# Side-chain swaps in a minibinder for hydroxymyristoyl-ACP dehydratase

The target was hydroxymyristoyl-ACP dehydratase from a Bacteroidales bacterium.

Target sequence: MEENNMSSNDLYKKLLARLPYAEPFLFIDTILEIDEKKLVASYYFDEKAFFYQGHFIYKPITPGTIMLECMGQVGCVLHGIYLLGLHENNHRFDLVLGLMEGNFFEPLYPNSLVTIEAELQYLRNNHISSLAHLYDSNQQLIAMSRIQCNFIIYDK

Starting binder: SLLFAARLALSWLPPGIDPDSLEIEERPGMMIVRAKEFGSTLIVVERDDNSIRIENIPDPPKH

Here is the predicted structure of the unmutated complex.
Amino acid sequence: MEENNMSSNDLYKKLLARLPYAEPFLFIDTILEIDEKKLVASYYFDEKAFFYQGHFIYKPITPGTIMLECMGQVGCVLHGIYLLGLHENNHRFDLVLGLMEGNFFEPLYPNSLVTIEAELQYLRNNHISSLAHLYDSNQQLIAMSRIQCNFIIYDK
Amino acid sequence: SLLFAARLALSWLPPGIDPDSLEIEERPGMMIVRAKEFGSTLIVVERDDNSIRIENIPDPPKH
């Protein structure tokens, strides 16, 4: 029982450590749930984030492009690392965008905790397609996206 | 903005592309970024109806 909990924490740490992102362009805090079909993650949009300083001068609103990046980091990159087993080796990889589509239904203000639910649409030949939904702390749907990218994996 | 969306799109390409090699065409609500070093074209569309679309289109192969 104890080892299973420690293994889950170890898994999540290994997955997050493989992300090719760092501050200020890392938009994943916590993995809440992951399996071969779904990944649920959370992120806190702190008012001190760099993009609120200029977006907009008198009314800080989370940019749609940042929410799209957030959903892509979860659904394509993090979930892809898991599905391709890249957390179990040190193989280098590159990402190549195929498609990003985002729809934004509500404004998201600073100091918001969001939940990202990403559903695998398909993974074939290192090409992943994910459908993601971004919810605020009241479970209101803020944005959704379809994101497709290719992994280029190197043997070293 | 379209510029931010284009910069986002470029961040999803492999590193090492020379920025001076990019050919950028801006149109109303659209930006076209030709990344010939990589062999593809990024088409970025941002609409007032709160949607963004970014597509990476491989250049056609030589015949």

All structures and binding outcomes here were predicted by a model, not measured.

## The binder's first helix and fourth strand

The first candidate made the swaps Trp12Phe + Phe38Arg in the starting binder, which served as the template. Trp12, on the first helix, hydrogen-bonded to target Glu69 and lay in a pocket lined by Gly72, Cys76, Val77, Leu97, Met100 and Cys149. Phe38, in a loop, rested against target Val96. The pair was computed to be strongly unfavorable. The model could not place the binder reliably, perhaps because phenylalanine is smaller than tryptophan and lacks its hydrogen-bonding ring NH.

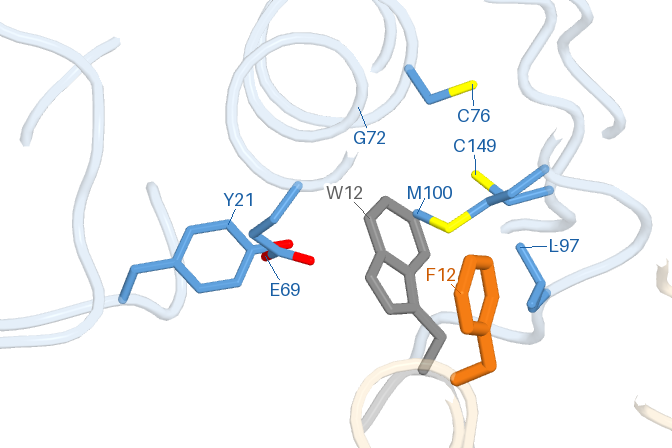
Trp12Phe overlaid on the template's pose near target Glu69, Leu97 and Met100, with the old side chain gray, the new orange and the target blue. In every panel, a dashed line is a polar contact in that particular model; a bond that most other predictions lack is treated as absent in the text.

Trp12Phe + Asn56Ser combined the same pocket swap with one on the fourth strand, where Asn56 hydrogen-bonded to the backbone of target Leu97 and Gly98. This was expected to hurt badly. Again no dependable pose emerged, which cast suspicion on the shared Trp12Phe.

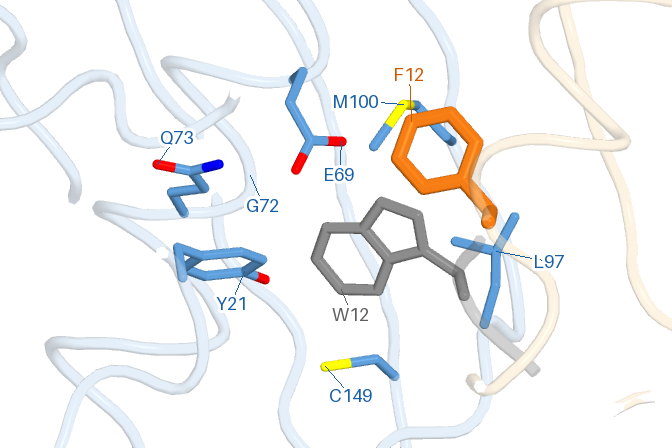
Trp12Phe beside target Glu69, Leu97 and Met100.

In Pro15Lys + Arg53Leu, the loop proline had grazed target Asp94, while the strand arginine had touched target Leu99 and formed a salt bridge with Glu101. The result was computed to be unfavorable. Lys15 stayed marginal, and Pro14 lost target Asp94. Leu53 touched both of arginine's partners but could not pair charges, a plausible cost.

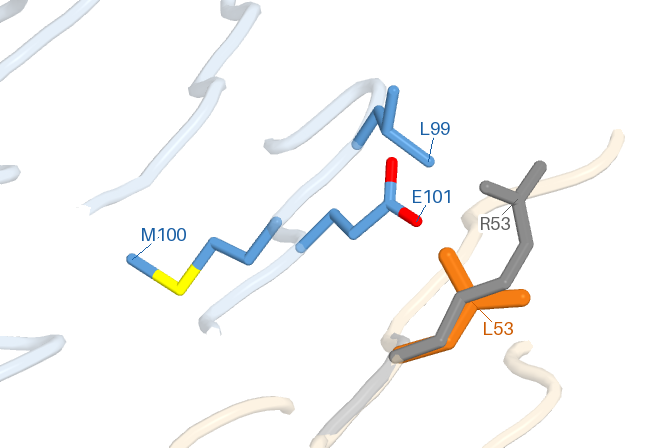
Arg53Leu beside target Leu99 and Glu101.

## The binder's N-terminal end and periphery

Arg7Met + Ser11Arg + Glu37Asp changed peripheral residues, of which only Ser11 reached the target, brushing Phe25. The trio was expected to help and became the template. Arg11 now lay against target Phe25, while Leu8 lost target Glu69 and the other new residues made no lasting contact. Arginine's long chain can cover an aromatic ring, although its contribution was not isolated.

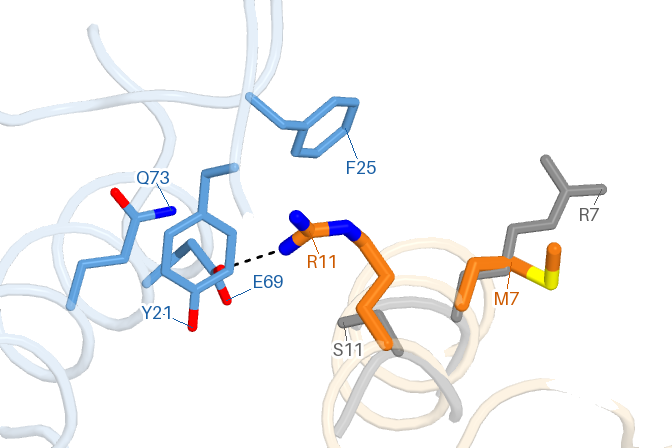
Ser11Arg and Arg7Met with target Tyr21, Phe25 and Glu69.

Leu3Arg + Ala35Ile altered an N-terminal residue and one on the second strand, neither in steady contact with the target. The combination was computed to be favorable and was carried forward. Neither new side chain engaged the target, but Phe4 gained target Phe50, Trp12 gained Ile147 and Leu13 gained Val96, while Ile54 lost Leu97. Any benefit was presumably indirect.

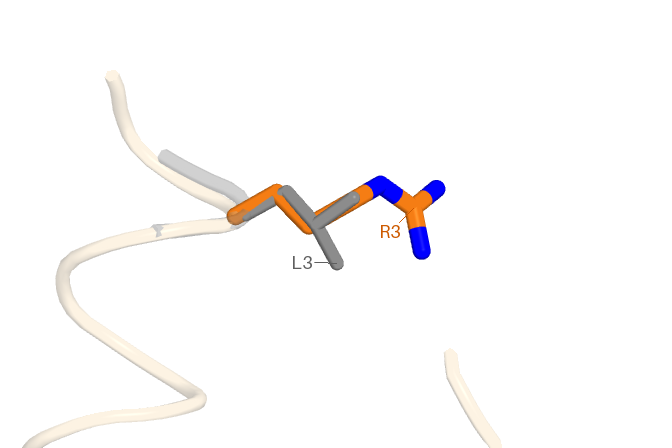
Leu3Arg, with no target residue close enough to draw.

Next came Phe4Pro + Lys36Pro. Phe4 had leaned on target Phe50, Thr65 and Ile66, whereas Lys36 sat in a loop off the interface. The swaps were expected to help, and the template took both. Pro4 only skimmed target Thr65, but Leu8 traded target Phe25 for Leu68, Glu69 and Met100. Proline suits helix starts and stiffens loops, so either swap may have seated the helix better.

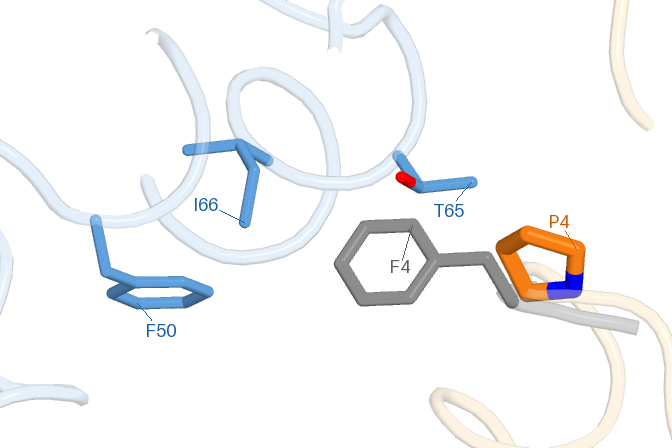
Phe4Pro near target Phe50, Thr65 and Ile66.

Pro4Ser + Ala5Leu + Ala9Lys replaced small helix residues, the first two grazing target Thr65 and the third Leu97. A strongly unfavorable effect was computed. Ser4 remained marginal, Leu5 and Lys9 found no steady partner, Leu8 lost target Leu68 and Trp12 lost Ile147. Longer side chains may have kept the helix from settling closely.

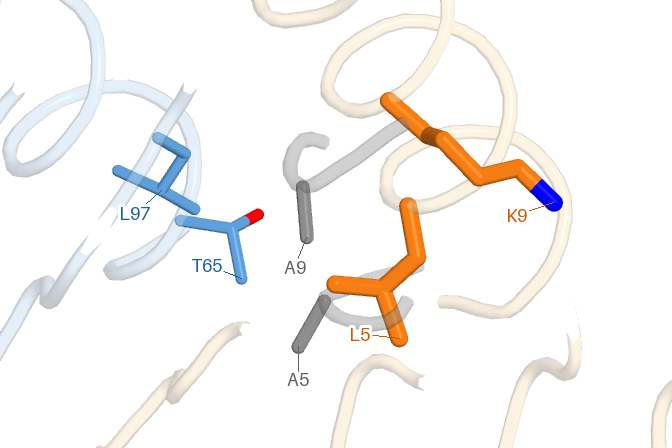
Ala9Lys and Ala5Leu near target Thr65 and Leu97.

## The pocket and the strand pairing

Trp12Val + Asn50Ile changed the pocket residue and a strand residue whose backbone paired with target Phe104. The candidate was expected to hurt severely. Its placement was uncertain, but valine would probably leave much of the pocket empty and cannot hydrogen-bond to target Glu69.

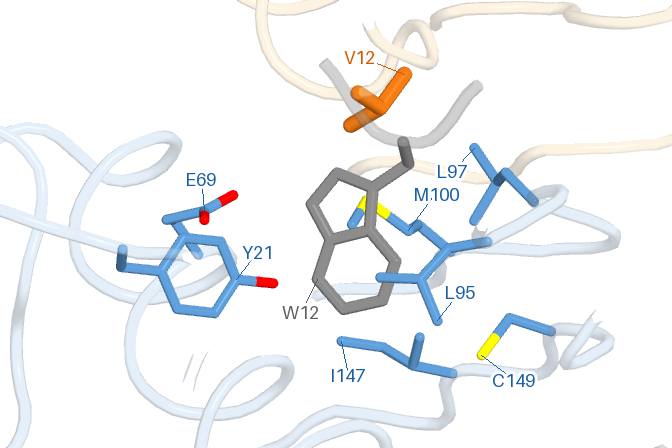
Trp12Val overlaid on the template's pose near target Glu69, Leu97 and Met100.

Arg11Ser + Trp12His replaced the neighbors that covered target Phe25 and filled the pocket. This was computed to be very unfavorable. Ser11 let go of Phe25. His12 kept hydrogen bonds to target Glu69 and the Leu97 backbone but otherwise touched only Leu97, suggesting that the polar bonds could not substitute for a large ring.

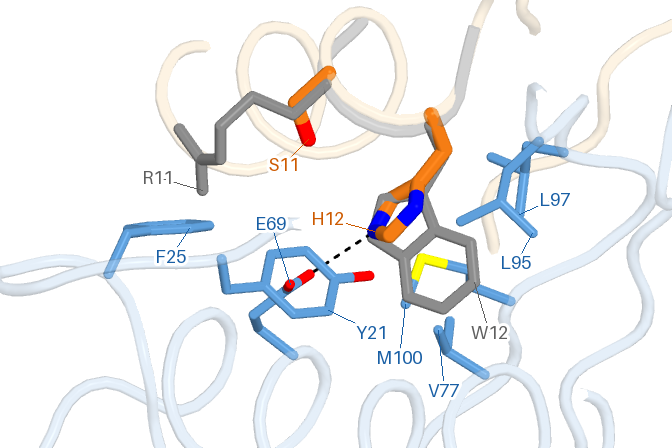
Trp12His and Arg11Ser with target Phe25, Glu69 and Leu97.

Before Pro14Glu + Phe38Met + Ile54Thr, Pro14 touched target Asp94 and Val96, Phe38 touched Val96, and Ile54 lay against Met100 with their backbones paired. The three swaps were expected to hurt greatly. The model found no convincing arrangement. Glutamate might be repelled by target Asp94, and threonine offers Met100 less nonpolar surface.

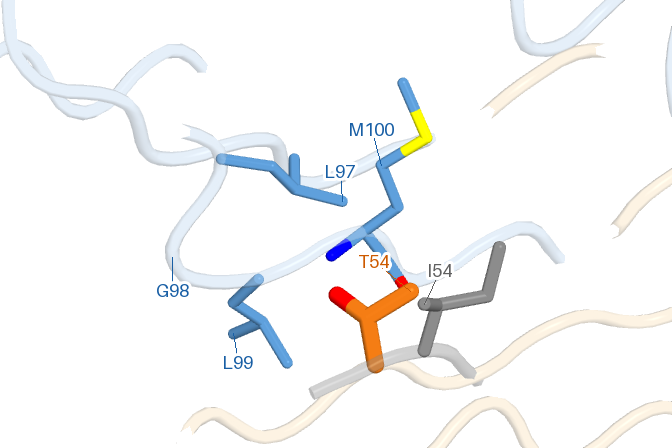
Ile54Thr overlaid on the template's pose near target Leu97 and Met100.

Pro4Leu + Asp49Val changed residues that just reached target Thr65 and Phe104, respectively. The computed effect was unfavorable. Neither replacement held a contact, and both Leu8 and Ile52 lost target Leu68, hinting that residues at the rim influence how the core sits.

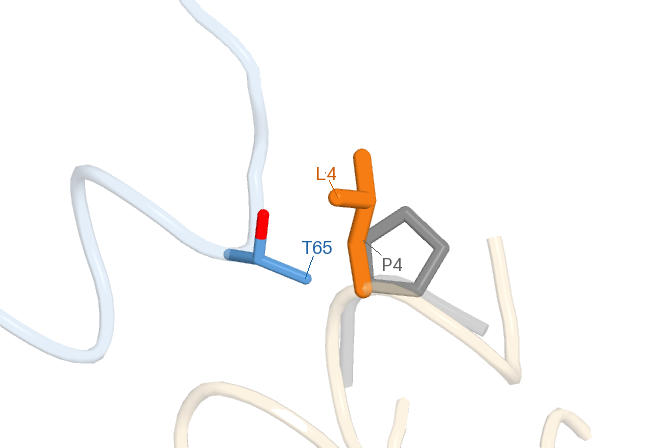
Pro4Leu near target Thr65.

Ile52Asn + Asn56Arg fell on the fourth strand. Ile52 nestled against target Thr65, Leu68 and Phe104 and paired with the Gly102 backbone, while Asn56 bonded to target Leu97 and Gly98. The pair was computed to be highly unfavorable. No trustworthy pose remained. Asparagine likely suited the largely nonpolar patch poorly, and arginine may have been too long to reproduce Asn56's bonding.

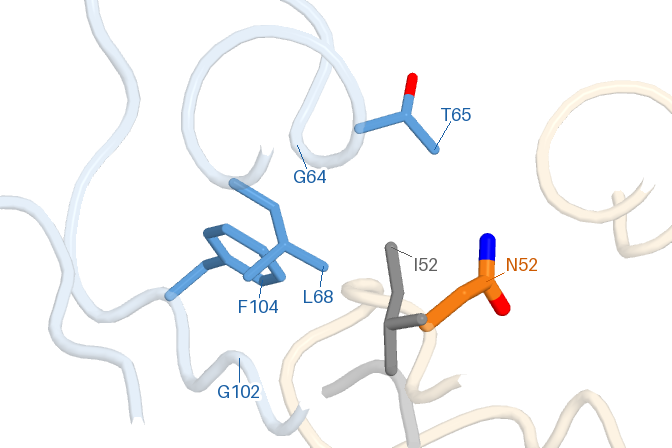
Ile52Asn overlaid on the template's pose near target Thr65, Leu68 and Phe104.

Asp49Asn + Ile52Val + Asn56Met revisited those strand positions, along with the loop residue bordering target Phe104. It was expected to hurt considerably. Backbone pairing at 52 and 56 survived, but Val52 lost its side-chain contacts, Met56 touched target Leu97 without bonding to it, and Asn49 had no partner. Leu13 and Phe38 also left target Val96. A new salt bridge from Arg47 to target Glu101 evidently did not compensate.

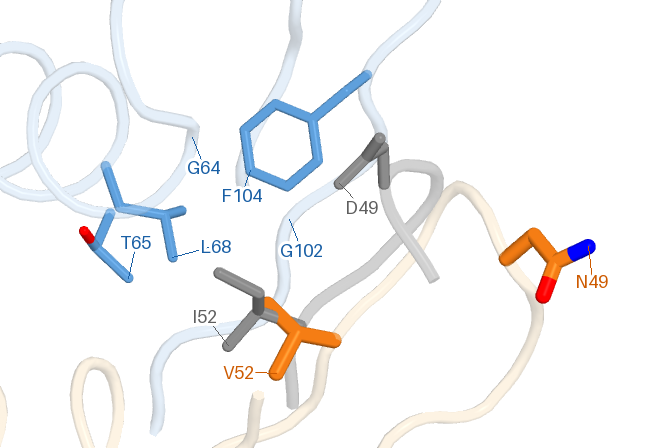
Ile52Val and Asp49Asn with target Thr65, Leu68 and Phe104.

## The helix face and neighboring loops

Leu8Phe + Arg53Lys exchanged the leucine against target Leu68, Glu69 and Met100 and the arginine paired with target Glu101. These were computed to be unfavorable. Lys53 preserved the salt bridge, whereas Phe8 lay against target Phe25, Thr65 and Ile66 instead. The ring may not have fitted leucine's niche.

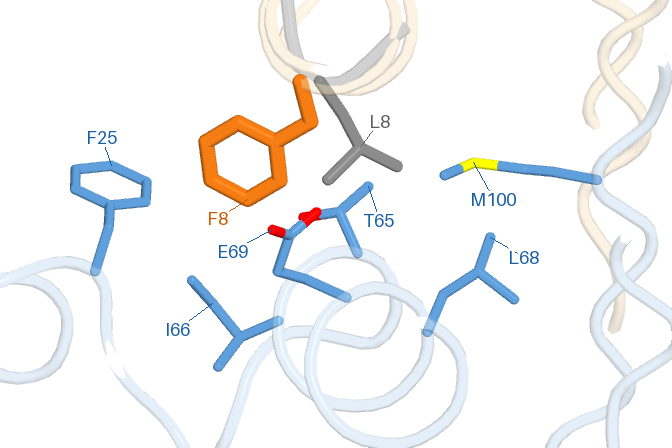
Leu8Phe among target Phe25, Thr65, Leu68 and Met100.

Pro4Leu + Trp12Tyr replaced the proline skimming target Thr65 and the tryptophan in the pocket. The model expected this to hurt sharply. Leu4 met Thr65, and Tyr12 reached target Val77, Leu97 and Met100 but missed the Glu69 hydrogen bond. Leu8 slid back to target Phe25. A single ring apparently could not span the pocket.

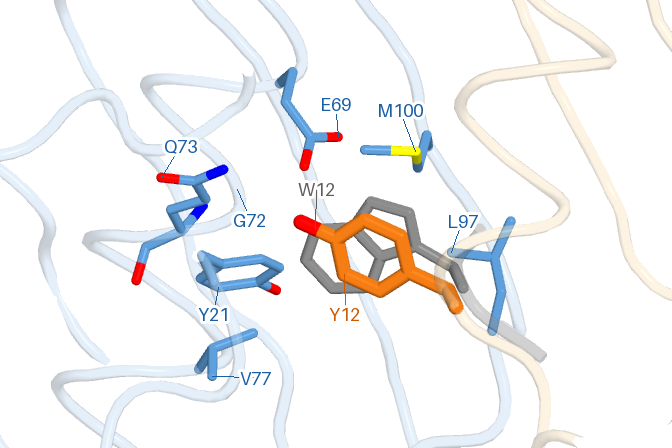
Trp12Tyr near target Glu69, Val77, Leu97 and Met100.

In Ala9Leu + Leu13Met, the alanine had grazed target Leu97 and the loop leucine had rested on target Val96. The outcome was computed to be unfavorable. Met13 retained Val96, Leu9 made no steady contact, and Leu8 again abandoned target Leu68, Glu69 and Met100 for Phe25. Pro15 and Glu55 gained contacts, but extra bulk at position 9 may have displaced the helix.

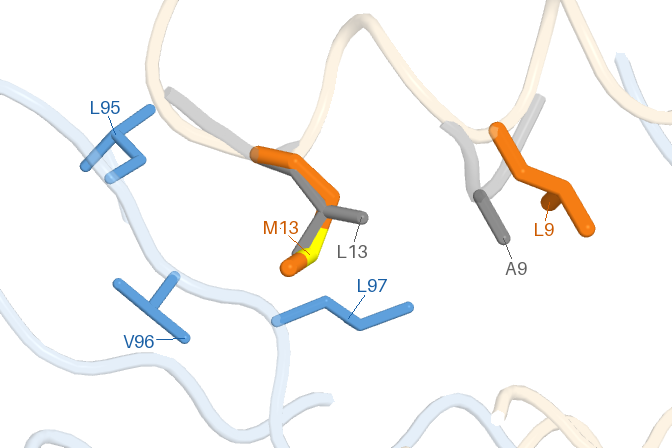
Leu13Met and Ala9Leu near target Val96 and Leu97.

Pro15Ala + Ile52Glu changed the proline bordering target Asp94 and the isoleucine against target Thr65, Leu68 and Phe104. It was expected to hurt a great deal. The binder had no reliable placement, plausibly because burying a charge in that patch is costly.

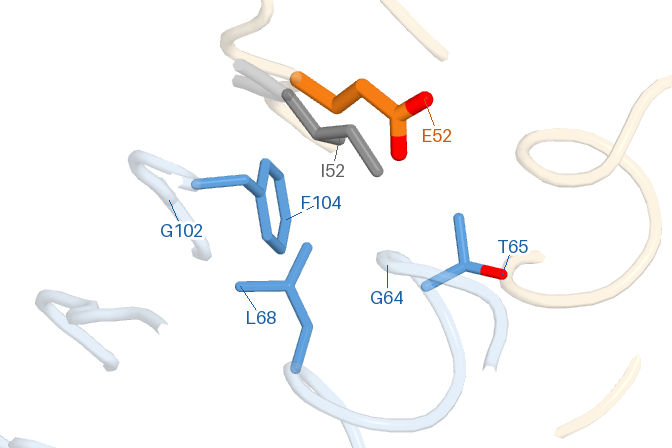
Ile52Glu near target Thr65, Leu68 and Phe104.

Trp12His + Phe38Arg altered the pocket residue and the ring resting on target Val96. The computed result was markedly unfavorable. His12 kept its hydrogen bonds and touched target Leu97 and Met100, but Arg38 lost Val96 and Ile52 lost Leu68. Once more, histidine seemed too small.

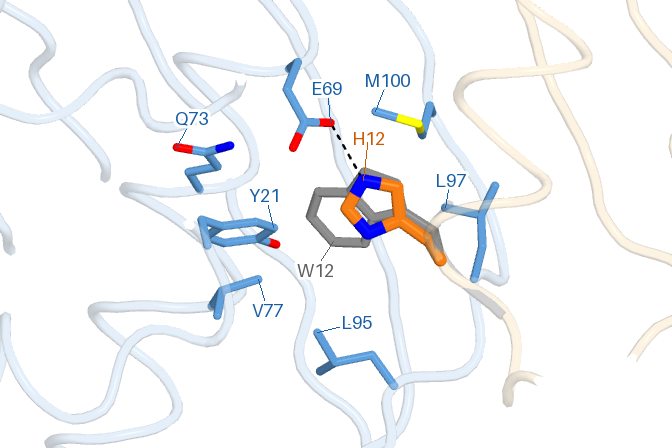
Trp12His near target Glu69, Leu97 and Met100.

## The whole interface

The best design carried Leu3Arg + Phe4Pro + Arg7Met + Ser11Arg + Ala35Ile + Lys36Pro + Glu37Asp. It was computed to be far more favorable than the starting binder, with a confidently modelled interface.

Final binder: SLRPAAMLALRWLPPGIDPDSLEIEERPGMMIVRIPDFGSTLIVVERDDNSIRIENIPDPPKH

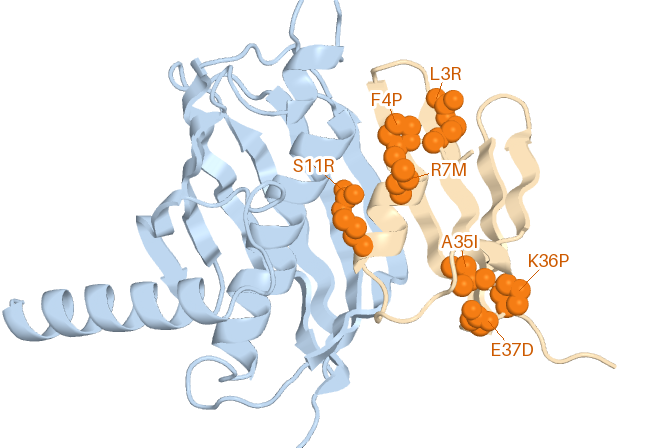
The final complex, with the target pale blue, the binder pale orange and side chains that differ from the start as orange spheres.

Because swaps always came in groups, individual preferences remain inferences. The predictions most clearly favored tryptophan at binder position 12, filling the pocket around target Leu97 and Met100 while bonding to Glu69. Every candidate with Phe, Tyr, His or Val there was computed to be far less favorable.

They also favored a strand paired with the target backbone from Gly98 to Phe104. Along it, Ile52 and Ile54 supplied branched nonpolar surface, Arg53 a positive charge for target Glu101, and Asn56 a short polar side chain for the Leu97 backbone. Shorter, polar or charged replacements for Ile52 appeared especially costly.

Around this core, the predictions favored Leu8 against target Leu68 and Met100, Arg11 over target Phe25, and nonpolar Leu13, Pro14 and Phe38 around target Val96. They supported proline at binder position 4 and small residues at 5 and 9, and discouraged added bulk on that helix face or charge at positions 14 and 38.